# Substitutions in a nanobody against CheW

Target, the chemotaxis protein CheW from Gammaproteobacteria: MRTNGIVYRINNTLCATVTSEVSEVIQNAKAQSVPLTRPWLSGVIHVRGSIIPVTDFEAFINEQKGSAPEQVAPVPNDRSSNAIIIFNQDNWAYGIKISHILGLQNFEIDEIPDDVVLPNNLSDLREIVTGTATIYGEKAYLLSLPKLTNIRAFMQPHHF

Starting nanobody: EVQLVESGGGLVQAGGSLRLSCAASGFTSDRWLMTWYRQAPGKEREWVAAILRSGYIFYADSVKGRFTISRDNSKNTVYLQMNSLKPEDTAVYYCNVEQHYDSGPTDDYWGQGTQVTVSS

In silico complex, binder last:
């Protein structure tokens, strides 16, 4: 089955999310920080009359693993062109901050989720992985962003 | 229901330019993706350029730097400015809208297409 997806990286892992799950992509928006929240919650943004919480996806994933990021060369520049992917679930909107979006691609889905061997940085996200595809000659992991609302930690950004 | 009307196709010499228009009406969701596709004879339909309601833009590698997608929100019209046209750009160009909802299936609408022919 061929589908369109927005392609991005998370900790150097190639990922994609089908376009039907993406309501908006906003570049260079700065989230307004919210006191008493986890570091991975970048804050909130205002989009057409809605206030939308924004999760730094890499920071969220790293916290779930209980480890600091490996000491690697920084992702080239802080990507001041960072993108926020907006998705909706249950009449609420959520923002996911990604370093940068690589593009839109049409691809075939290769594997179903039960057979996928996840890379280490996605090991805690099996619930949102819907399959794999080959994109740019590389294995990409399909992530259903709305399914993040099934992950308790994602839904509890407060710090106490 | 969404209705789409493409226009602007025609015959042009290689190196020339054309501007396609896709006038859209009848949106029932404020979340959508508009995409230009093209289909050459004997080939599969391929995407060319896309724009989200937010204004975020995607281009296929084969047209990047030569084509520009843009939008006039006051008229719900999306344009494809095609410059430096090559014979391999010859195709029927289709406007497509995916309309997205919080729940339920995505709606998918197509125009009837406009012919672009690039002569050498």
């Amino acid at each position: 089955m061929r589908t369109n997806g927005i392609v991005y990286r998370i900790n150097n892992t190639l990922c994609a999310t089908v376009t039907s799950e993406v309501s908006e992509v906003i570049q260079n928006a700065k989230a307004q920080s919210v006191p008493l929240t986890r570091p991975w919650l970048s804050g909130v943004i205002h989009v057409r009359g809605s206030i939308i919480p924004v999760t730094d996806f890499e920071a969220f994933i790293n916290e779930q693993k209980g480890s600091a990021p490996e000491q690697v060369a920084p992702v080239p520049n802080d990507r001041s062109s960072n993108a926020i992917i907006i998705f909706n679930q249950d009449n609420w909107a959520y923002g996911i901050k990604i370093s940068h979006i690589l593009g839109l691609q049409n691809f075939e889905i290769d594997e179903i989720p039960d057979d996928v061997v996840l890379p280490n940085n996605l090991s805690d996200l099996r619930e949102i992985v819907t399959g794999t595809a080959t994109i740019y000659g590389e294995k990409a992991y399909l992530l259903s962003l709305p399914k993040l609302t099934n992950i308790r930690a994602f839904m509890q950004p407060h710090h106490f | 229901e969404v209705q789409l009307v493409e226009s602007g196709g025609g015959l042009v010499q290689a190196g020339g330019s054309l501007r396609l228009s896709c006038a859209a009406s009848g949106f029932t969701s404020d979340r959508w993706l508009m995409t230009w596709y093209r289909q050459a004879p004997g080939k599969e339909r391929e995407w060319v350029a896309a724009i989200l309601r937010s204004g975020y833009i995607f281009y296929a590698d084969s047209v990047k730097g030569r084509f520009t997608i843009s939008r006039d929100n006051s008229k719900n019209t999306v344009y494809l400015q095609m410059n430096s046209l090559k014979p391999e750009d010859t195709a029927v160009y289709y406007c497509n809208v995916e309309q997205h909802y919080d729940s339920g299936p995505t709606d998918d609408y197509w125009g009837q297409g406009t012919q672009v022919t690039v002569s050498s």

The nanobody starts out against target strands that include Asn4, Ile6, Ser23 to Val25, Asn88 and Leu104, and a helix carrying Thr19 and Ser20. It uses framework residues and all three binding loops, CDR1 to CDR3. Numbering is sequential along each chain, with no antibody scheme applied.

All structures and outcomes here are computed, and none is measured experimentally. Each trial alters the nanobody and is compared with the working design, the best so far.

## Trial 1: Arg31Phe

Problem: What does Arg31Phe, in CDR1, do to the starting design?

Solution: It is predicted to weaken binding and is dropped. Arg31 rests against the target's Ser23, whereas the variant cannot be placed reliably. A ring with no hydrogen-bonding groups may suit this polar spot poorly.

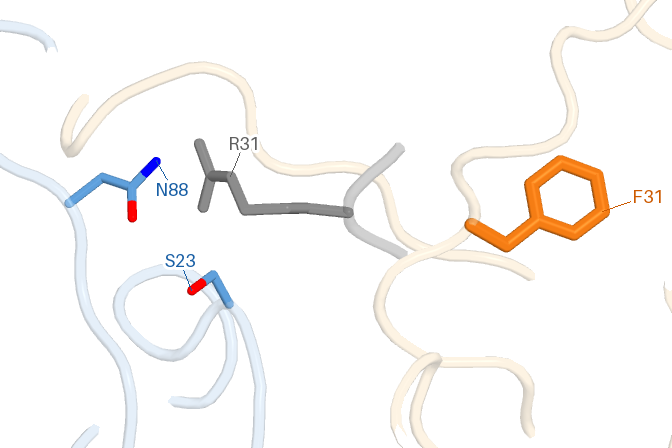
Arg31Phe near the target's Ser23 and Asn88, laid onto the earlier pose, with the old side chain gray, the new one orange and target residues blue. These views use one predicted model apiece and draw its polar contacts as dashes; the discussion ignores those that don't recur across predictions.

## Trial 2: Leu33Arg

Problem: How does Leu33Arg, also in CDR1, fare?

Solution: It is expected to hurt badly and is discarded. Leu33 lies against the target's Thr19, and arginine leaves no dependable pose. A long, charged side chain is probably hard to accommodate there.

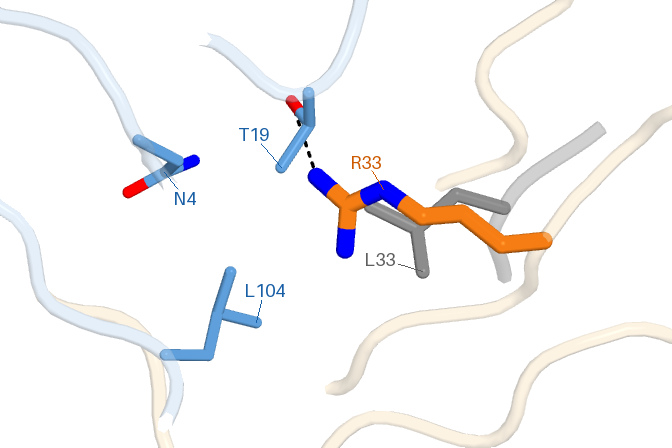
Leu33Arg with the target's Asn4, Thr19 and Leu104.

## Trial 3: Gln99Glu

Problem: Gln99Glu adds a negative charge to CDR3. What follows?

Solution: The variant outperforms in silico and becomes the working design. Neither side chain touches the target steadily, though the nanobody's Arg31 gains a hydrogen bond to the backbone of the target's Ser20. Any benefit seems indirect, and the contacts do not reveal its route.

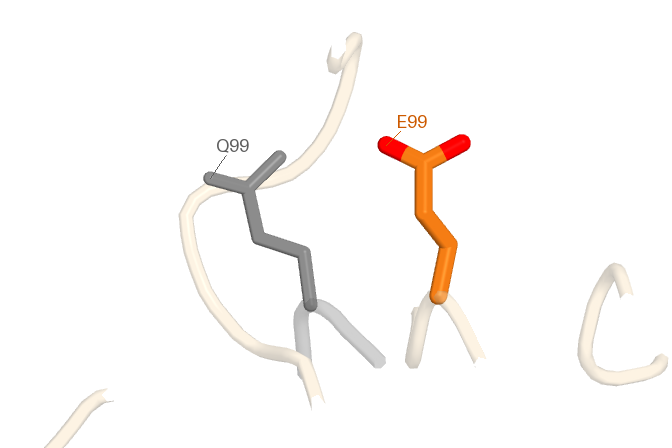
Gln99Glu, with no target residue near enough to draw.

## Trial 4: Arg31Trp

Problem: What is the effect of Arg31Trp in CDR1?

Solution: Affinity is expected to fall sharply, so arginine stays. It donates a hydrogen bond to the backbone of the target's Ser20, while the tryptophan variant has no trustworthy placement. A rigid ring probably cannot imitate arginine's flexible reach.

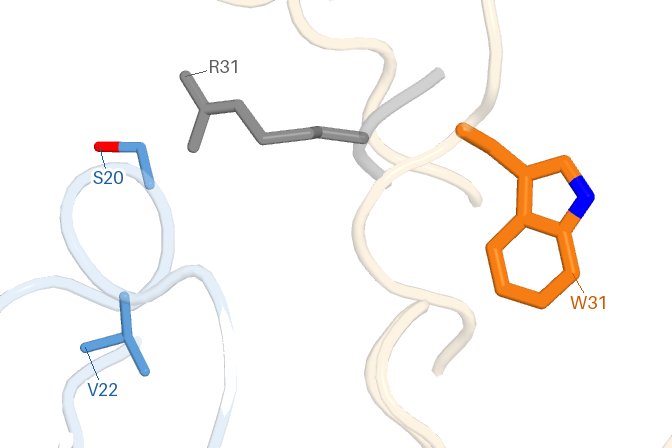
Arg31Trp laid onto the earlier pose, with the target's Ser20 and Val22.

## Trial 5: Phe58Leu

Problem: Phe58Leu swaps one hydrophobic residue for another in CDR2. How does it compare?

Solution: It is predicted to weaken binding greatly and is set aside. Phe58 covers the target's Ile6, Gly103 and Leu104, and with leucine the pose becomes uncertain. Glycine's lack of a side chain leaves a flat surface that plausibly suits a ring.

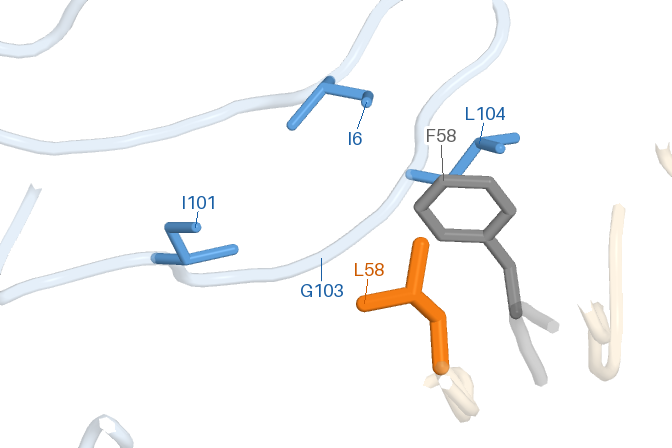
Phe58Leu with the target's Ile6, Ile101, Gly103 and Leu104.

## Trial 6: Ser103Thr and Pro105Gly

Problem: What happens when CDR3 receives both Ser103Thr and Pro105Gly?

Solution: The pair is expected to help, and both enter the working design. Neither original residue has a steady contact, nor does Gly105, but Thr103 grazes the target's Gln89, Asp90 and Asn91. The pose shifts: the nanobody's His100 gains a hydrogen bond to the backbone of the target's Val22, while its Arg31 loses the one to Ser20. Glycine's flexibility may let the loop resettle, but neither substitution can be credited alone.

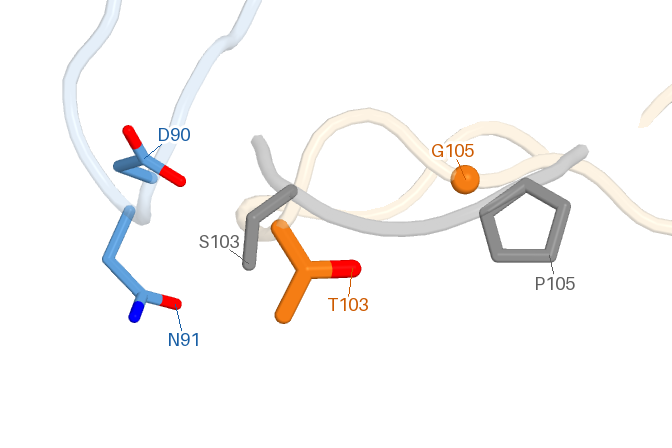
Ser103Thr and Pro105Gly with the target's Asp90 and Asn91, the old binder laid onto the new pose.

## Trial 7: Ser54Asn

Problem: How does the CDR2 substitution Ser54Asn perform?

Solution: It underperforms by a wide margin in silico, and serine remains. Ser54 hydrogen-bonds to the backbone of the target's Val25, whereas the variant yields no credible pose. Asparagine can also form such bonds, so its extra bulk is the likelier problem.

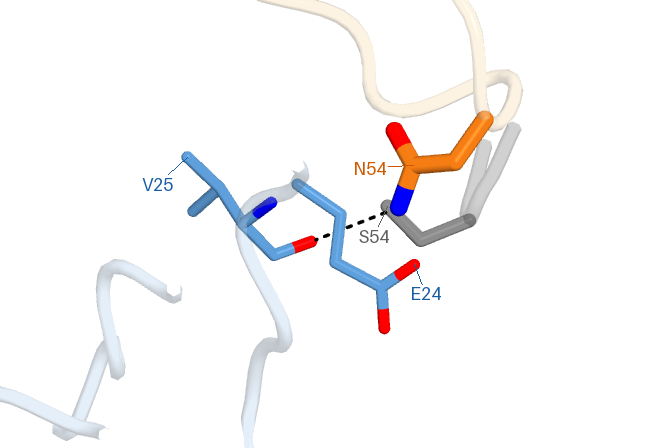
Ser54Asn with the target's Glu24 and Val25.

## Trial 8: Arg31Asp

Problem: Arg31Asp reverses a charge in CDR1. What is the result?

Solution: A large loss of affinity is predicted, and the substitution is dropped. Arg31 now touches the target's Ser23 and hydrogen-bonds to its Asn88. With aspartate, placement is unreliable, perhaps because this short acceptor lacks arginine's reach and donor groups.

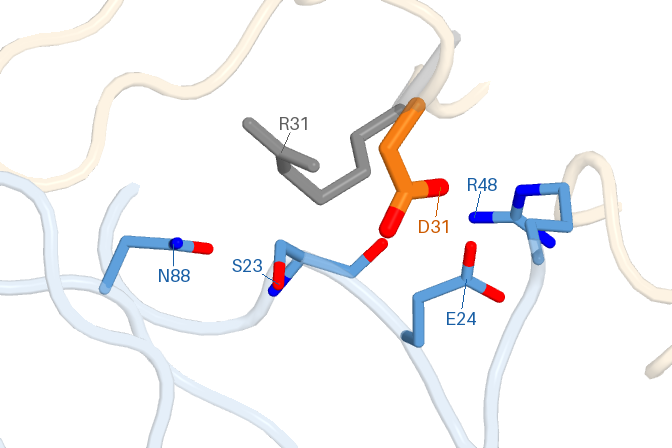
Arg31Asp laid onto the earlier pose, with the target's Ser23, Glu24, Arg48 and Asn88.

## Trial 9: Asp102Pro

Problem: What does Asp102Pro do in CDR3?

Solution: It is predicted to strengthen binding greatly and joins the working design. Proline gives up aspartate's snug contact with the target's Asn91 but keeps the backbone-to-backbone hydrogen bond to it. Elsewhere, the nanobody's Arg31 gains a hydrogen bond to the target's Ser23, and its Glu98 settles against Thr19. Proline may stiffen the loop in a useful shape, and removing a negative charge near the target's Asp90 could also help.

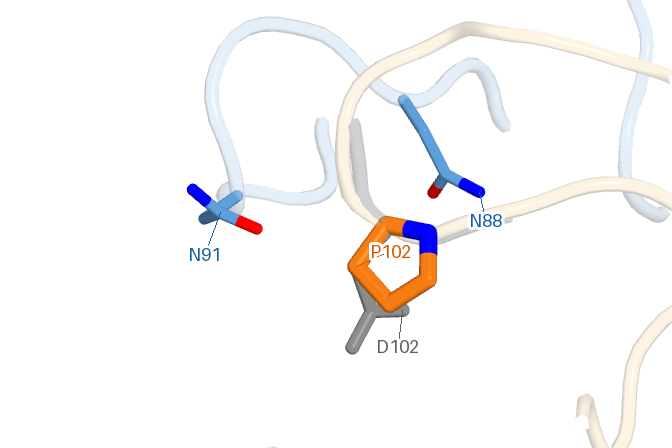
Asp102Pro with the target's Asn88 and Asn91.

## Trial 10: Phe58Ser and Tyr101Val

Problem: How do Phe58Ser in CDR2 and Tyr101Val in CDR3 fare together?

Solution: They are expected to reduce affinity, and neither is kept. Ser58 touches the target's Leu104 and hydrogen-bonds to its backbone, but gives up the ring's contact with Ile6 and Gly103. Val101 lacks the bond that Tyr101's backbone makes to the target's Asn88. The pose shifts, and the nanobody's Asp30 loses a salt bridge to the target's Arg48. Either substitution could be responsible.

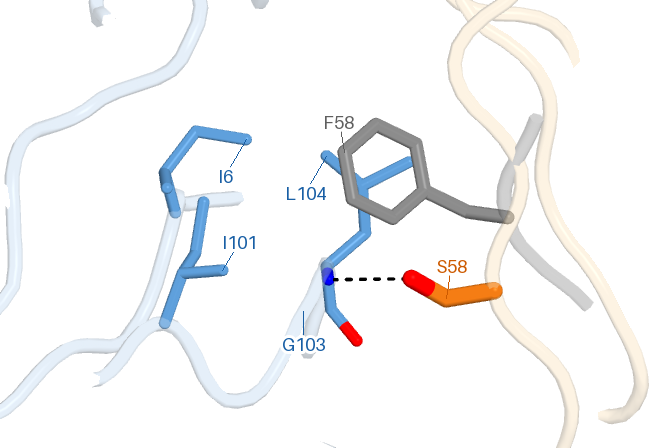
Phe58Ser with the target's Ile6, Ile101, Gly103 and Leu104.

## Trial 11: Pro102Glu

Problem: What comes of Pro102Glu in CDR3?

Solution: It is expected to hurt considerably, so proline stays. Glutamate only brushes the target's Asn91, without proline's backbone hydrogen bond, and the nanobody's Asp30 loses its links to the target's Arg48. Both acidic residues trail proline here, which fits either a need for rigidity or a cost of negative charge.

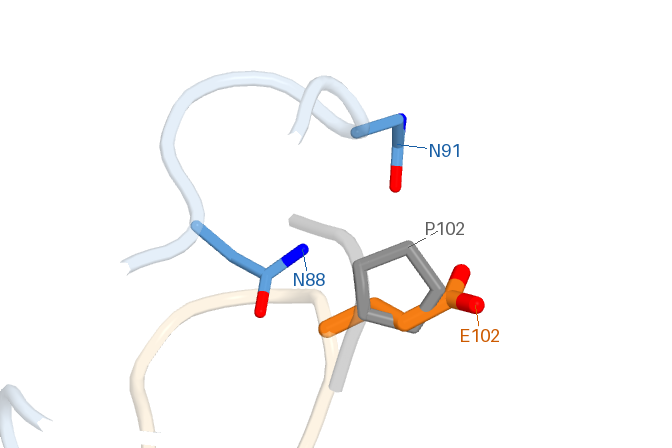
Pro102Glu with the target's Asn88 and Asn91.

## Trial 12: Asp30Ser

Problem: Asp30Ser removes a charge from CDR1. What changes?

Solution: Predicted binding weakens markedly, and aspartate is retained. Asp30 holds the target's Arg48 through a salt bridge and a backbone hydrogen bond, while serine makes no lasting contact. The nanobody's Ser54, Tyr101 and Thr103 also lose backbone bonds to the target, suggesting that the charge pair steadies the wider interface.

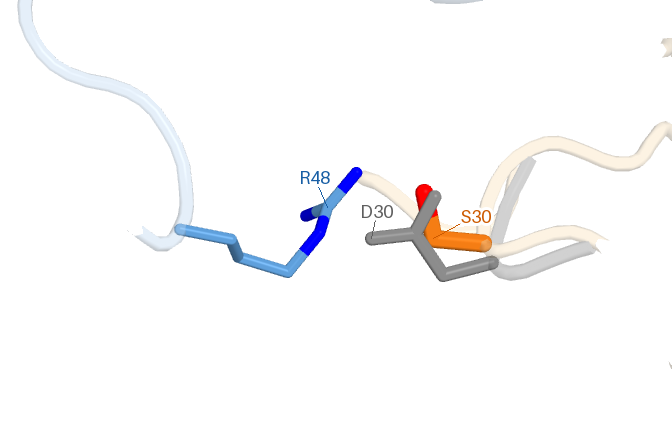
Asp30Ser with the target's Arg48.

## Trial 13: Thr103Tyr

Problem: How does Thr103Tyr, in CDR3, compare?

Solution: The variant underperforms heavily in silico and is discarded. Thr103 forms a backbone-to-backbone hydrogen bond with the target's Asp90, whereas tyrosine has no steady contact. The nanobody's Arg31 also loses its bond to the target's Ser23. Compact, branched threonine may favor the loop shape that brings the backbones together.

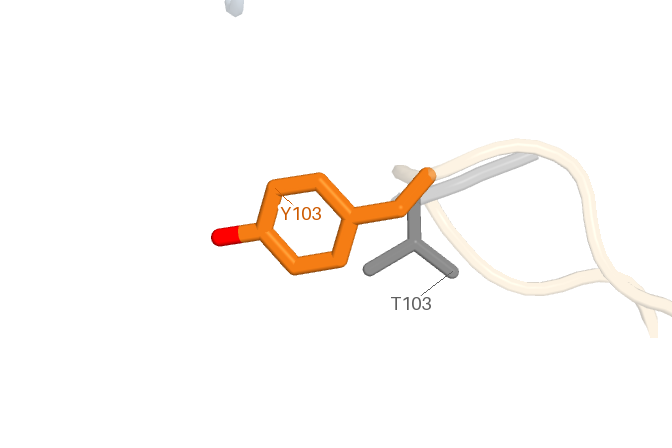
Thr103Tyr, the old binder laid onto the new pose, with no target residue near enough to draw.

## Trial 14: Arg53His and Thr103Asn

Problem: What is the outcome of Arg53His in CDR2 combined with Thr103Asn in CDR3?

Solution: The pair is expected to reduce affinity steeply and is not carried forward. Arg53 lies against the target's like-charged Arg48, and histidine instead hydrogen-bonds to the backbone of the target's Ser23. That looks attractive, but Asn103 loses the backbone bond to the target's Asp90, the pose shifts, and the nanobody's Asp30 loses its salt bridge. The two effects cannot be separated.

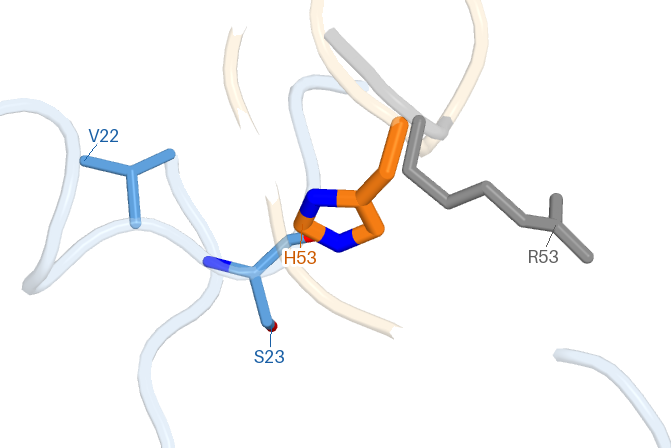
Arg53His with the target's Val22 and Ser23, the old binder laid onto the new pose.

## Trial 15: Ser54Asn and Thr106Ser

Problem: What does Ser54Asn in CDR2 do alongside Thr106Ser in CDR3?

Solution: Together they are predicted to weaken binding substantially, and both are dropped. Asn54 keeps the bond to the backbone of the target's Val25 and touches Glu24, but lacks the bond from Ser54's backbone to Glu24. Ser106 only skims the target's Ser20, where threonine sits snugly, and the pose shifts. Trial 7 makes asparagine a suspect, though the lost methyl group may contribute.

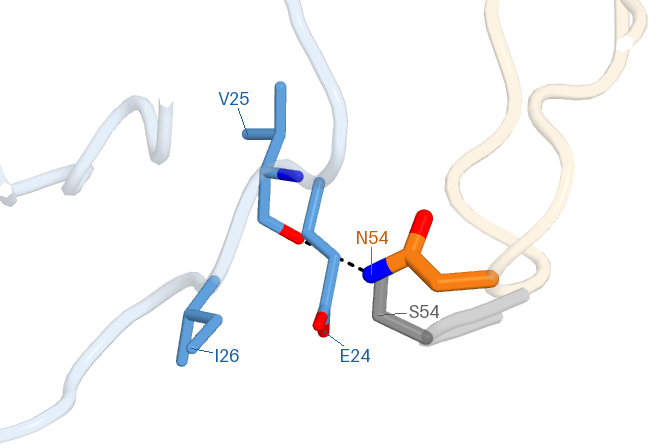
Ser54Asn with the target's Glu24, Val25 and Ile26.

## Trial 16: Arg31Leu

Problem: How does Arg31Leu in CDR1 fare?

Solution: It is expected to hurt severely, so arginine remains. Despite the like charge of the target's Arg48 nearby, Arg31 hydrogen-bonds to the target's Ser23 and Asn88 and lies against its Glu24. Leucine's side chain can form no such bonds, which may explain why the variant cannot be placed reliably.

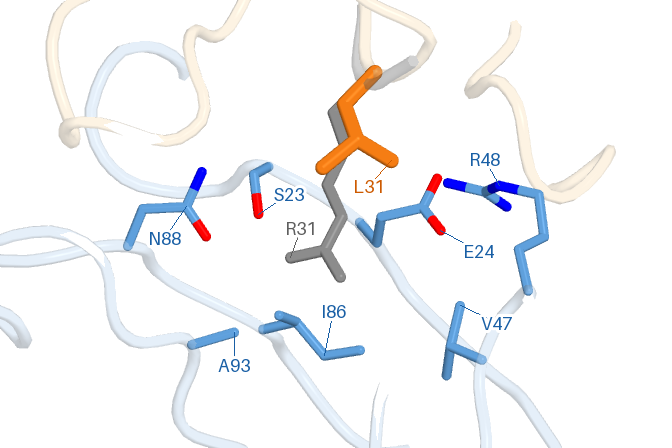
Arg31Leu laid onto the earlier pose, with target residues including Ser23, Glu24, Arg48 and Asn88.

## Trial 17: Phe58Met

Problem: What is the effect of Phe58Met in CDR2?

Solution: It falls far short in silico, and phenylalanine stays. Methionine keeps contact with the target's Leu104 but loses Ile6 and Gly103. The pose shifts, and the nanobody's Arg31 loses its hold on the target's Ser23 and Glu24. As with leucine, hydrophobicity alone seems unable to replace the ring.

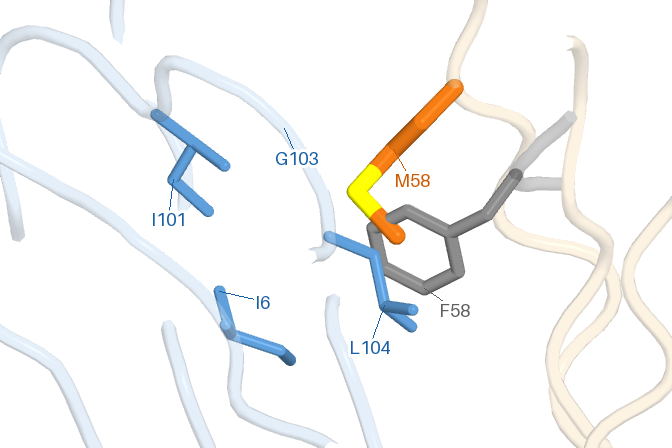
Phe58Met with the target's Ile6, Ile101, Gly103 and Leu104.

## What this target wants from a binder

The best design, from trial 9, carries Gln99Glu, Asp102Pro, Ser103Thr and Pro105Gly. It far outperforms the start in silico, and its interface is predicted with confidence.

Final nanobody: EVQLVESGGGLVQAGGSLRLSCAASGFTSDRWLMTWYRQAPGKEREWVAAILRSGYIFYADSVKGRFTISRDNSKNTVYLQMNSLKPEDTAVYYCNVEEHYPTGGTDDYWGQGTQVTVSS

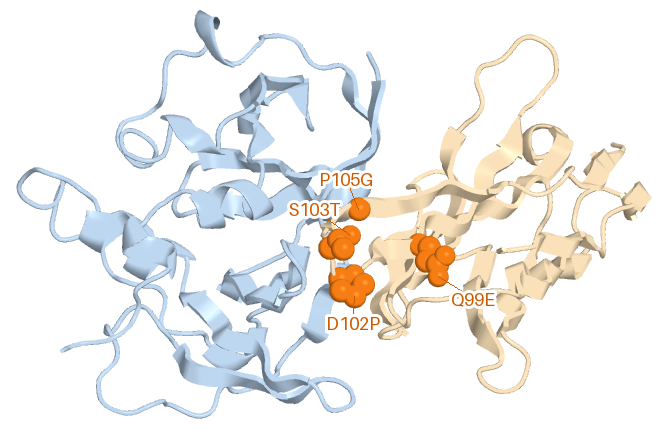
The whole final complex, with the target pale blue, the binder pale orange and side chains that differ from the start as orange spheres.

In CDR1, the predictions favor an acidic residue at 30 facing the target's Arg48, arginine at 31 reaching its Ser23 and Asn88, and leucine at 33 against its Thr19. In CDR2, they favor a small serine at 54 beside the target's Glu24 and Val25, and an aromatic ring at 58 over its Ile6, Gly103 and Leu104.

In CDR3, shape appears to matter most, since the backbone of residues 101 to 103 hydrogen-bonds to the target's Asn88, Asn91 and Asp90. The predictions favor proline at 102, threonine at 103 together with glycine at 105, and glutamate at 99, although 99 and 105 make no steady contact.

They argue against replacing the nanobody's Asp30, Arg31 or Phe58, and against arginine at 33, asparagine at 54, an acid at 102 or a bulky ring at 103.